The target is a protein from Myxococcia that contains the N-terminal domain of the co-chaperone DjlA. Its binding site is formed largely by helices, with a nonpolar surface bordered by acidic side chains and loops that expose their backbone.

Target sequence: MLRLRVQPLSTDQVLLYLKTLAGVAAADGEVTEAERAMFEATMADYGLPEEARKLVRACLDAPPPVDLELRRLQDPAVRRLLLRDAWLMAYADGLVSDPERRRLEAILAALRLPPEEAAAAEGWVREGLNWIERGDEMVGTLQPHRRSMF

The starting design is a three-helix minibinder of 87 residues: ERRFLSAEELEFLLKVAKKIADKSPDPKDRRIYSEAKFFAQRLIKIYKSGDPSDPEDPELAEFLLTLVVFLFARLFKRAKRRRRRAR

Backbone model:
Amino acid sequence: MLRLRVQPLSTDQVLLYLKTLAGVAAADGEVTEAERAMFEATMADYGLPEEARKLVRACLDAPPPVDLELRRLQDPAVRRLLLRDAWLMAYADGLVSDPERRRLEAILAALRLPPEEAAAAEGWVREGLNWIERGDEMVGTLQPHRRSMF
Amino acid sequence: ERRFLSAEELEFLLKVAKKIADKSPDPKDRRIYSEAKFFAQRLIKIYKSGDPSDPEDPELAEFLLTLVVFLFARLFKRAKRRRRRAR
Repeated sequence: MLRLRVQPLSTDQVLLYLKTLAGVAAADGEVTEAERAMFEATMADYGLPEEARKLVRACLDAPPPVDLELRRLQDPAVRRLLLRDAWLMAYADGLVSDPERRRLEAILAALRLPPEEAAAAEGWVREGLNWIERGDEMVGTLQPHRRSMF
Repeated sequence: ERRFLSAEELEFLLKVAKKIADKSPDPKDRRIYSEAKFFAQRLIKIYKSGDPSDPEDPELAEFLLTLVVFLFARLFKRAKRRRRRAR
């Protein structure tokens, strides 16, 4: 999961953010071991206390409906972070299932955000995937003054 | 103020990603893993030897982290899709 340069998130904000993403991961079936590993790494990076980590793990096992408390996330940068990570998780291989799409729509509704915010998040993911598909060009572009980063 | 996965967390995720790529029937997944490893190793090198006062290092680190996270997400989503088809 990505992190933006934003104000430090509180434990409650991180918890709400990760519980919401857990719902996306679980939307179309059981959460895989790889997905759990990503959540564990992210929780460690945020320094989440063990009680909060247990709550995220419980959401991975049995995700609740999208929490209306998402409306408390008023900082536009935090909302953008959540949207980008949610869309990346759902669209990472260029395909989205109907359960994932419905979950993403529920997140937008809970945030009271218009459809153009979803389009912006999807566009950002598609641009990133395009860079990855052009792997040789992407390596050269990352260091334009150097042909090889190796 | 910290915004980056630690070297330990990146190494952990690389081990998970390697297992997925090695088990995959599609050689594209091994290429995705190789790219993720390359960028993650560069990021780890910045963590260990970078000058924290150098403004280029934090921006490069954030960019590399973005790429690594994209590559992990893609690899993991592809593996999840294969498991669903196998059922």

Every structure and every change in binding described here is a computed prediction, and none is a measurement. Each mutant is made from the best design so far and compared with it.

## Mutant 1: K19A

Say we engineer K19A into the binder: gain, loss, or no real change in binding? A predicted loss.

Position 19, in the binder's first helix, makes no lasting contact with the target as lysine or alanine. Elsewhere, binder Leu5 leaves target Asp45 and binder Arg74 meets target Leu129, but these shifts do not clearly explain the loss. Lys19 stays.

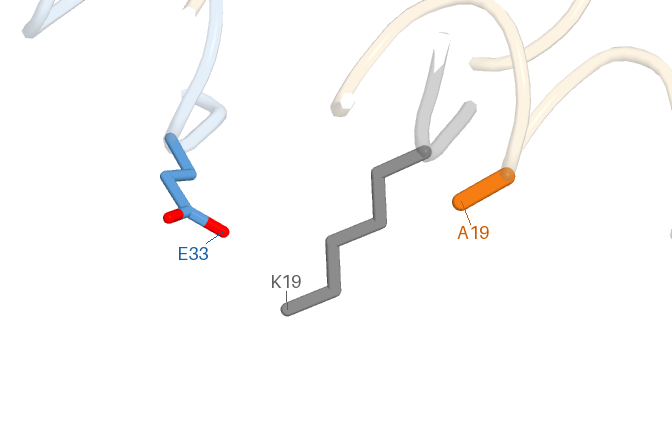
K19A, with the old side chain in gray, the new one in orange and target Glu33 in blue. Here and below, any dashes link polar atoms that lie close in one sampled model; the description keeps to bonds found in a majority of the models.

## Mutant 2: R3T, E9D, E62M

Does the R3T, E9D, E62M mutant still hold onto the target as well as before? No, it is predicted to hold on far less well.

No reliable bound structure emerges, so the new contacts are unknown. Beforehand, binder Arg3 grazes the target's Arg3, binder Glu9 lies against target Ala41, Ala44 and Asp45, and binder Glu62 forms a salt bridge with target Arg5. Methionine cannot keep that bridge, and aspartate leaves a negative charge at position 9, but no single mutation can be blamed. All are dropped.

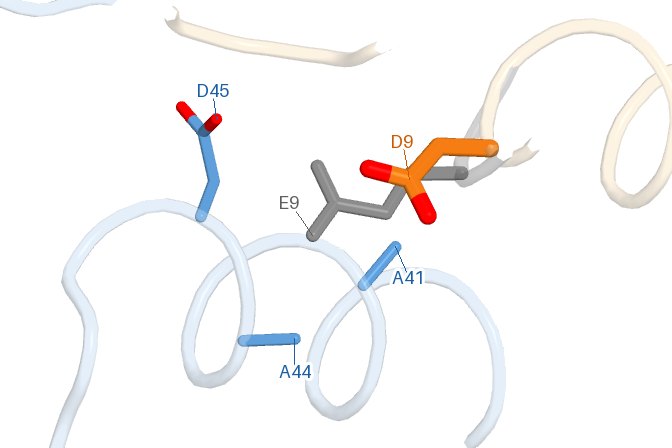
E9D with target Ala41, Ala44 and Asp45.

## Mutant 3: E62K

Can I order E62K without worrying about losing binding? No, binding is expected to drop.

Glu62, in the binder's third helix, pairs with target Arg5, whereas lysine finds no steady partner. Replacing an attraction with like charges probably accounts for the loss, so Glu62 stays.

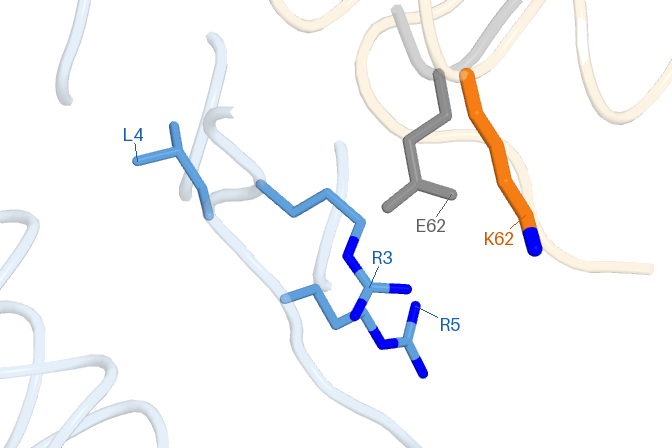
E62K with target Arg3, Leu4 and Arg5.

## Mutant 4: F70W

Should I expect F70W to leave binding intact, or change it? The prediction is a change for the worse.

Phe70, in the binder's third helix, nestles among target Leu88, Trp124, Val125, Gly128 and Ile132. Tryptophan keeps these neighbors and adds Leu129, while binder Thr66 loses target Leu2. The larger ring may fit less comfortably even though it touches more. Phe70 stays.

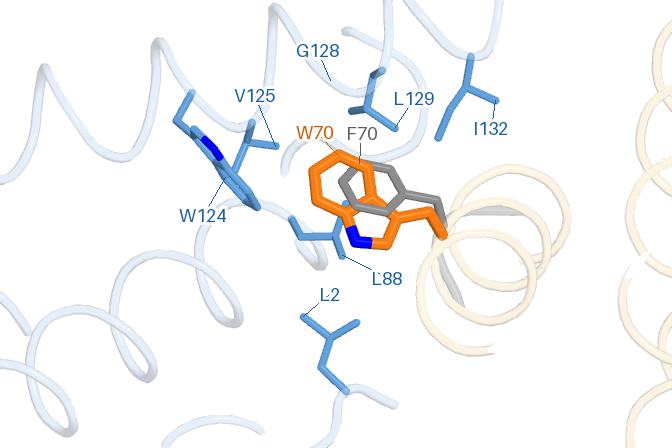
F70W with target Leu88, Trp124, Val125, Gly128, Leu129 and Ile132.

## Mutant 5: F70D

Is the F70D mutant worse at binding than the best design so far? Yes, it is predicted to be far worse.

The mutant cannot be placed on the target with confidence. Aspartate would probably leave the ring's space unfilled and bring a charge against nonpolar target residues such as Leu88 and Val125, where little repays the cost of shedding water. The mutation is dropped.

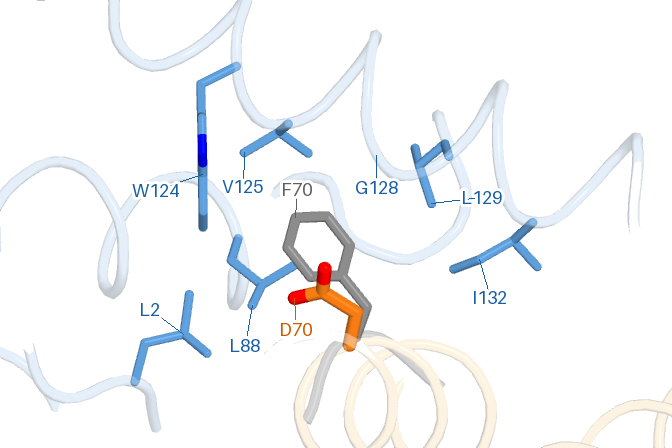
F70D laid onto the earlier design's pose, with target Leu88, Trp124, Val125, Gly128 and Ile132.

## Mutant 6: E9S

Tighter or looser binding after E9S? Tighter, by prediction.

Glu9, in the binder's first helix, touches target Ala41 and Ala44 and bonds to the backbone of Asp45, but holds its charge near that acidic side chain. Serine gives up the alanine contacts and hydrogen-bonds to Asp45, as binder Ser6 now does too. Trading repulsion for hydrogen bonds is the likely benefit. E9S is carried forward.

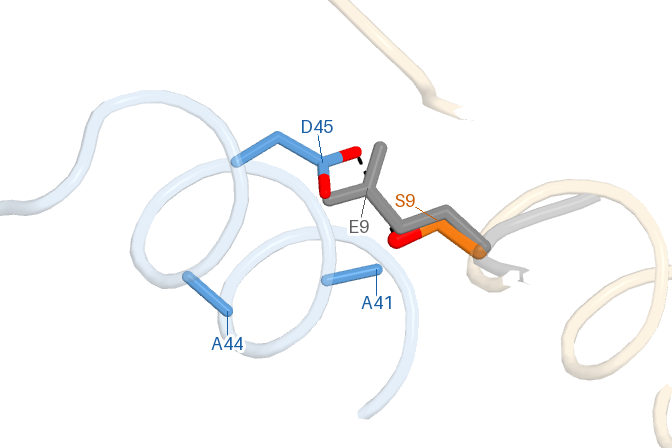
E9S with target Ala41, Ala44 and Asp45.

## Mutant 7: L64H

Say we put L64H into the binder: gain, loss, or no real change? No real change in predicted binding.

Although position 64 belongs to the binder's third helix, neither leucine nor histidine steadily engages the target. Binder Leu71 loses target Ile132 without evident cost. The mutation is not kept.

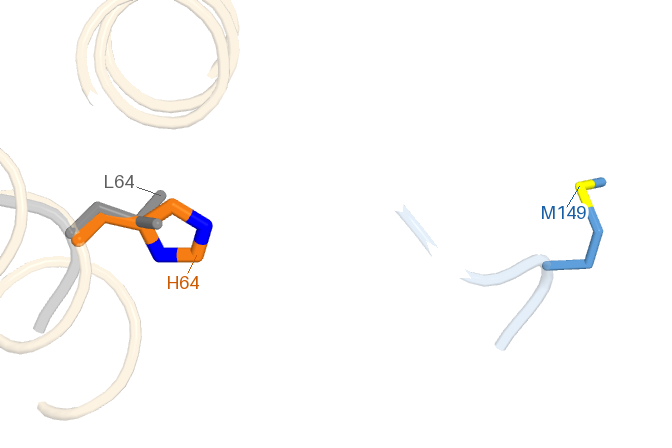
L64H with target Met149.

## Mutant 8: R3Q, E35Y, A73L

With R3Q, E35Y and A73L, does the binder still hold on as well as before? Yes, and it is predicted to hold even better.

In the binder's opening loop, Arg3 sits near the like charge of target Arg3. Glutamine instead rests against target Pro8, Leu9 and Tyr46, with hydrogen bonds to Leu9 and Tyr46. In the second helix, binder Glu35 has a similar conflict with target Asp136, while tyrosine hydrogen-bonds to it and touches target Ile132. Binder Arg31 also gains a salt bridge to Asp136.

In the third helix, binder Ala73 reaches only target Leu88, whereas leucine extends to Met38 and Met89 as well. Less repulsion and fuller nonpolar packing may both help, though their shares cannot be separated. All three mutations are carried forward.

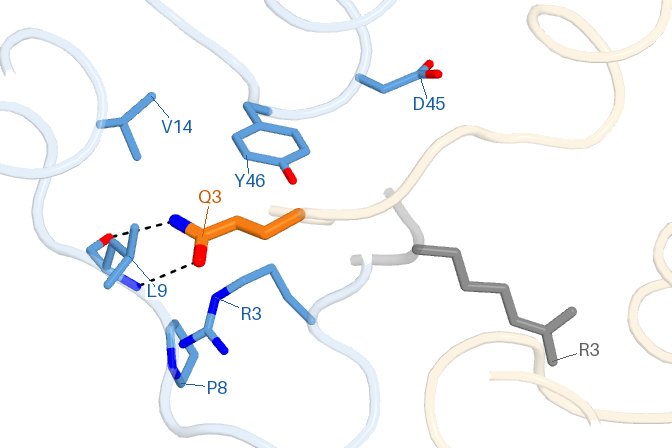
R3Q, with the old binder laid onto the new pose, beside target Arg3, Pro8, Leu9 and Tyr46.

## Mutant 9: R2V, S34L, F70M

Can I order R2V, S34L and F70M together without risking binding? No, the modelled binding weakens.

Binder position 2 loses a glancing touch on target Asp45, and position 34 has no steady contact either way. Binder Met70 keeps target Leu88 and Gly128 but exchanges Leu129 for Trp124. Binder Gln3 also lets go of target Pro8 and Leu9, so the cost could arise in the loop or at position 70. None is kept.

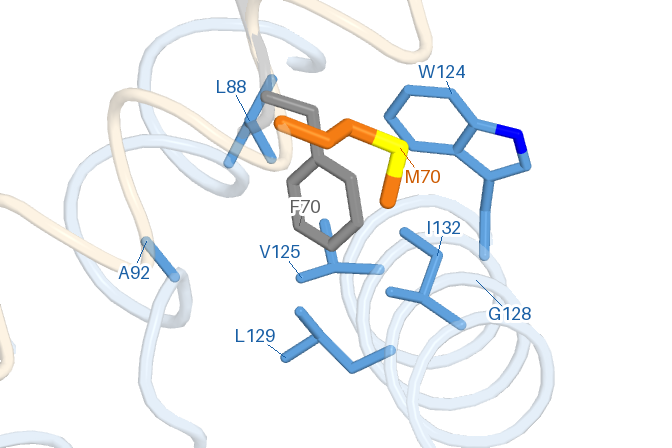
F70M with target Leu88, Trp124, Gly128 and Leu129.

## Mutant 10: K23E

Should I expect K23E to change binding or leave it intact? It is predicted to leave it intact.

Position 23, in the binder's first helix, stays clear of the target with either charge, which probably explains the tolerance. Lys23 is retained.

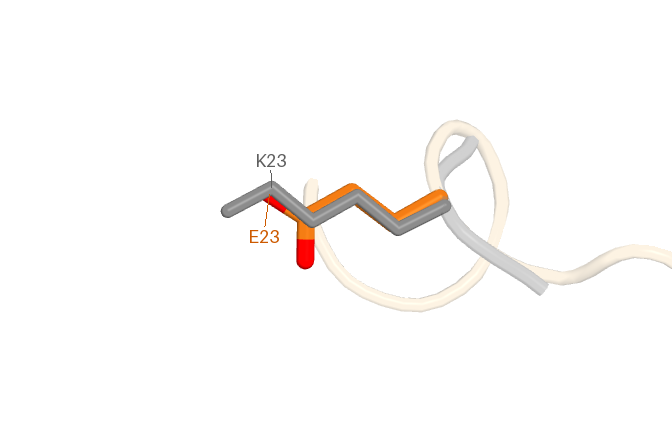
K23E, with no target residue close enough to be drawn.

## Mutant 11: L5W, L65M, K80N

Is the L5W, L65M, K80N mutant worse at binding than the best design so far? Yes, it is computed to be worse.

Lys80, in the binder's third helix, forms salt bridges with target Asp28 and Glu35. Asparagine hydrogen-bonds to Glu35 and the Glu30 backbone but has no charge to offer. Binder Trp5 adds target Met1 and Met38 to the leucine's neighbors, Met65 reaches target Leu4, and binder Gln3 loses part of its hold. The missing charge is a plausible cause, though it is not isolated. The set is dropped.

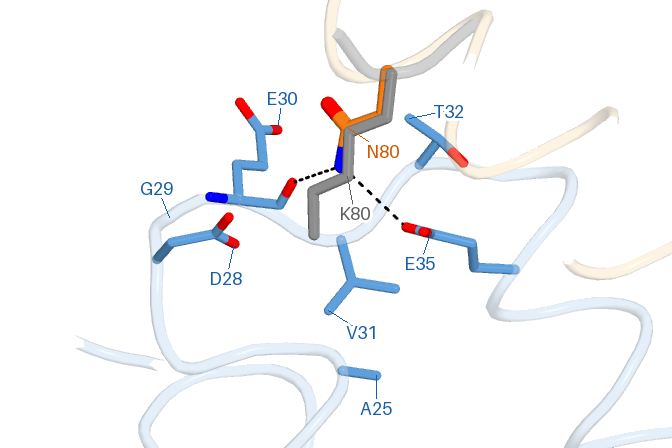
K80N with target Ala25, Asp28, Glu30, Thr32 and Glu35.

## Mutant 12: R84Q

Tighter or looser binding after R84Q? Neither, really, in the prediction.

Arg84, near the end of the binder's third helix, forms a salt bridge with target Asp28. Glutamine keeps a hydrogen bond to that residue, which seems sufficient here. Arg84 stays.

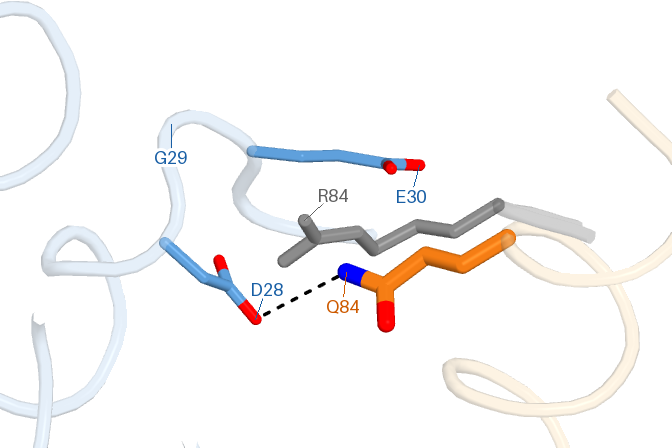
R84Q with target Asp28, Gly29 and Glu30.

## Mutant 13: E1H, I20V, F70M

Say we introduce E1H, I20V and F70M: gain, loss, or no real change in binding? No real change is predicted.

Binder positions 1 and 20 only skim the target, before and after. Binder Met70 retains target Leu88, Gly128 and Leu129 and adds Trp124 and Val125. A flexible nonpolar chain can apparently stand in for phenylalanine, at least alongside these mutations. None is carried forward.

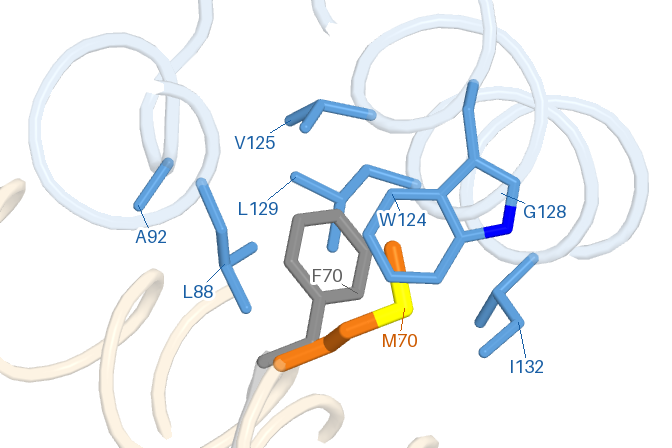
F70M with target Leu88, Trp124, Val125, Gly128 and Leu129.

## Mutant 14: R74Q

Does the R74Q mutant still hold onto the target as well as before? Yes, just as well, as modelled.

Arginine and glutamine at this third-helix position both lie against target Ala92 and Leu129. In this design, the side chain's carbon stretch seems to matter more than its charge. Arg74 stays.

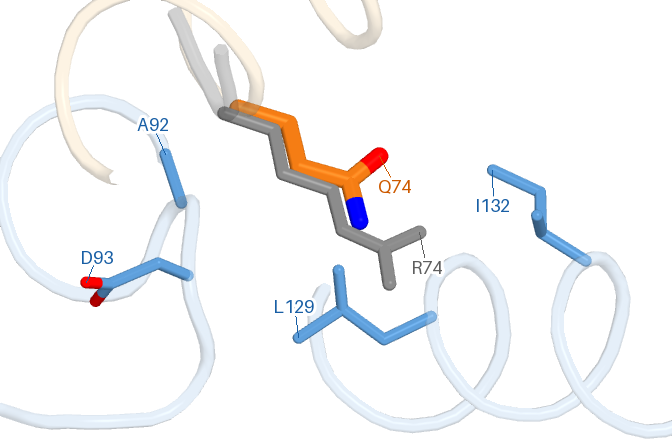
R74Q with target Ala92, Asp93, Leu129 and Ile132.

## Mutant 15: F12Y

Can I order F12Y without worrying about losing binding? Yes, binding is expected to hold steady.

Either ring in the binder's first helix rests on target Ala37, and the added hydroxyl finds no partner on the target. Phe12 is retained.

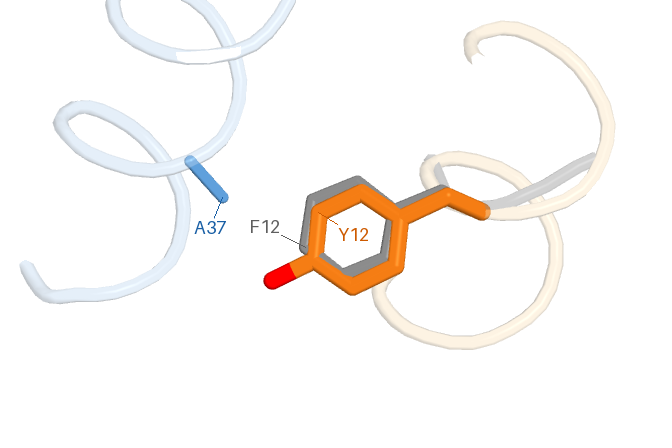
F12Y with target Ala37.

## Mutant 16: F4L, L13M, K80R

Should I expect F4L, L13M and K80R to leave binding intact, or change it? They are predicted to change it for the worse.

Binder position 4 moves from target Leu4 to Thr42 and Tyr46. Binder Met13 keeps target Ala37 and Met38 but loses Ala41, and binder Glu59 loses its salt bridge to target Arg5. Arg80 preserves the lysine's bridges to target Asp28 and Glu35, so the cost may lie in the altered packing, although the bulkier arginine cannot be cleared. All are dropped.

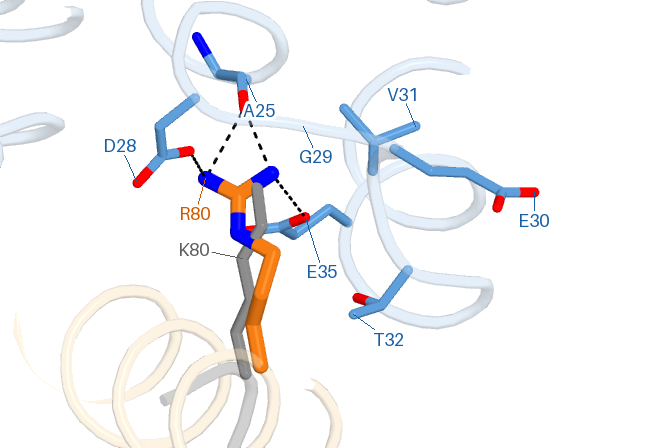
K80R with target Ala25, Asp28, Thr32 and Glu35.

## Mutant 17: F70H

Does the F70H mutant bind worse than the best design so far? Yes, its predicted binding is worse.

Binder Phe70 touches target Leu88, Gly128 and Leu129, while histidine keeps only Leu88. The smaller, more polar ring probably covers this nonpolar patch less well. Phe70 stays.

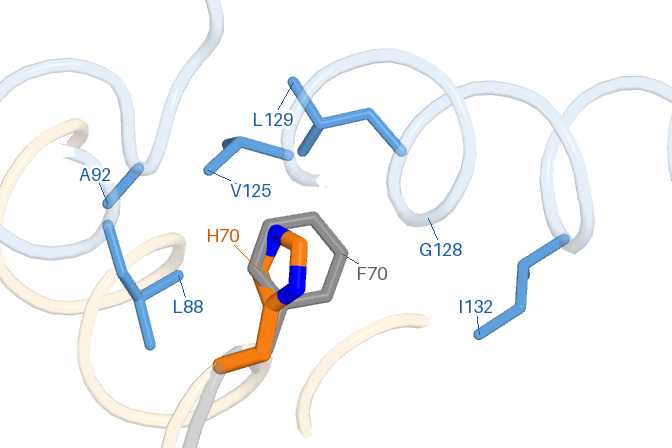
F70H with target Leu88, Gly128 and Leu129.

## Mutant 18: R83V

Tighter or looser binding after R83V? Neither is predicted.

Arg83, late in the binder's third helix, merely brushes target Thr32, and valine makes no lasting contact, so there seems little to lose. The mutation is not kept.

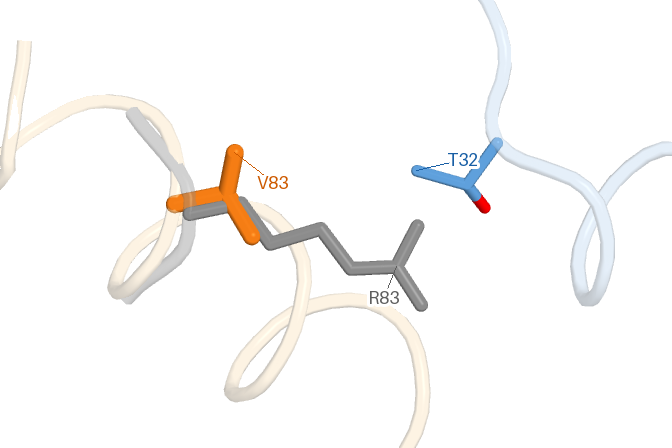
R83V with target Thr32.

## Mutant 19: E1S, L65I, R84N

Say we engineer in E1S, L65I and R84N: gain, loss, or no real change? No real change in computed binding.

Binder Ser1 loses the glutamate's faint contacts, while Ile65 settles against target Leu2, which leucine only grazed. Binder Asn84 gives up the salt bridge to target Asp28 but still bonds to its backbone, again suggesting that this charge is dispensable. None is kept.

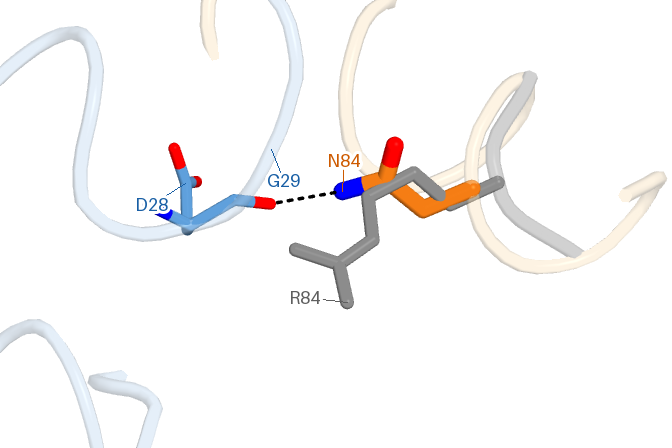
R84N with target Asp28 and Gly29.

## What this target wants

The best design overall is mutant 8, which carries R3Q, E9S, E35Y and A73L. It is predicted to bind far better than the start, with a confidently modelled interface.

Final sequence: ERQFLSAESLEFLLKVAKKIADKSPDPKDRRIYSYAKFFAQRLIKIYKSGDPSDPEDPELAEFLLTLVVFLFLRLFKRAKRRRRRAR

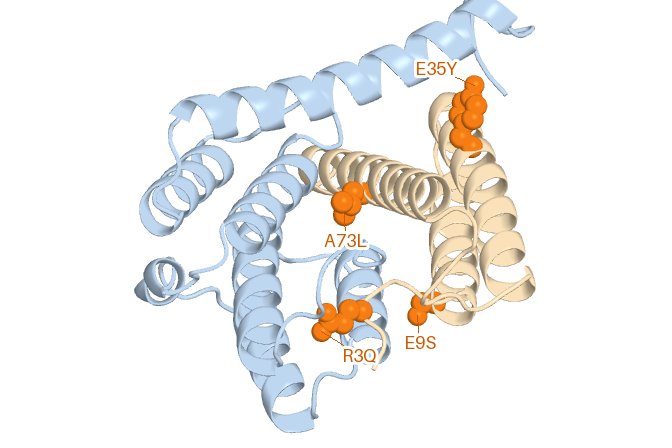
The final complex, with the target in pale blue, the binder in pale orange and the side chains that differ from the start as orange spheres.

The predictions favor a nonpolar center. Binder Phe70 and Leu73 cover the surface around target Leu88, while binder Leu13, Phe72 and Phe76 gather around target Met38. Position 70 does well with phenylalanine and tolerates methionine in one of two combinations. Tryptophan and histidine are disfavored there, and aspartate strongly so.

Around that center, the predictions favor neutral hydrogen-bonding side chains in place of like charges: binder Ser9 at target Asp45 and, as a set with Leu73, binder Gln3 at target Leu9 and Tyr46 and binder Tyr35 at target Asp136. They also favor keeping binder Glu62 near target Arg5.

Binder Lys77, Lys80 and Arg81 meet the target's acidic Asp28, Glu35, Asp93 and Glu100, although none of these basic residues is tested alone. Positions 74, 83 and 84 can each lose their charge at no evident predicted cost. Above all, the predictions favor avoiding like charges across the interface, and avoiding polarity or excess bulk at position 70.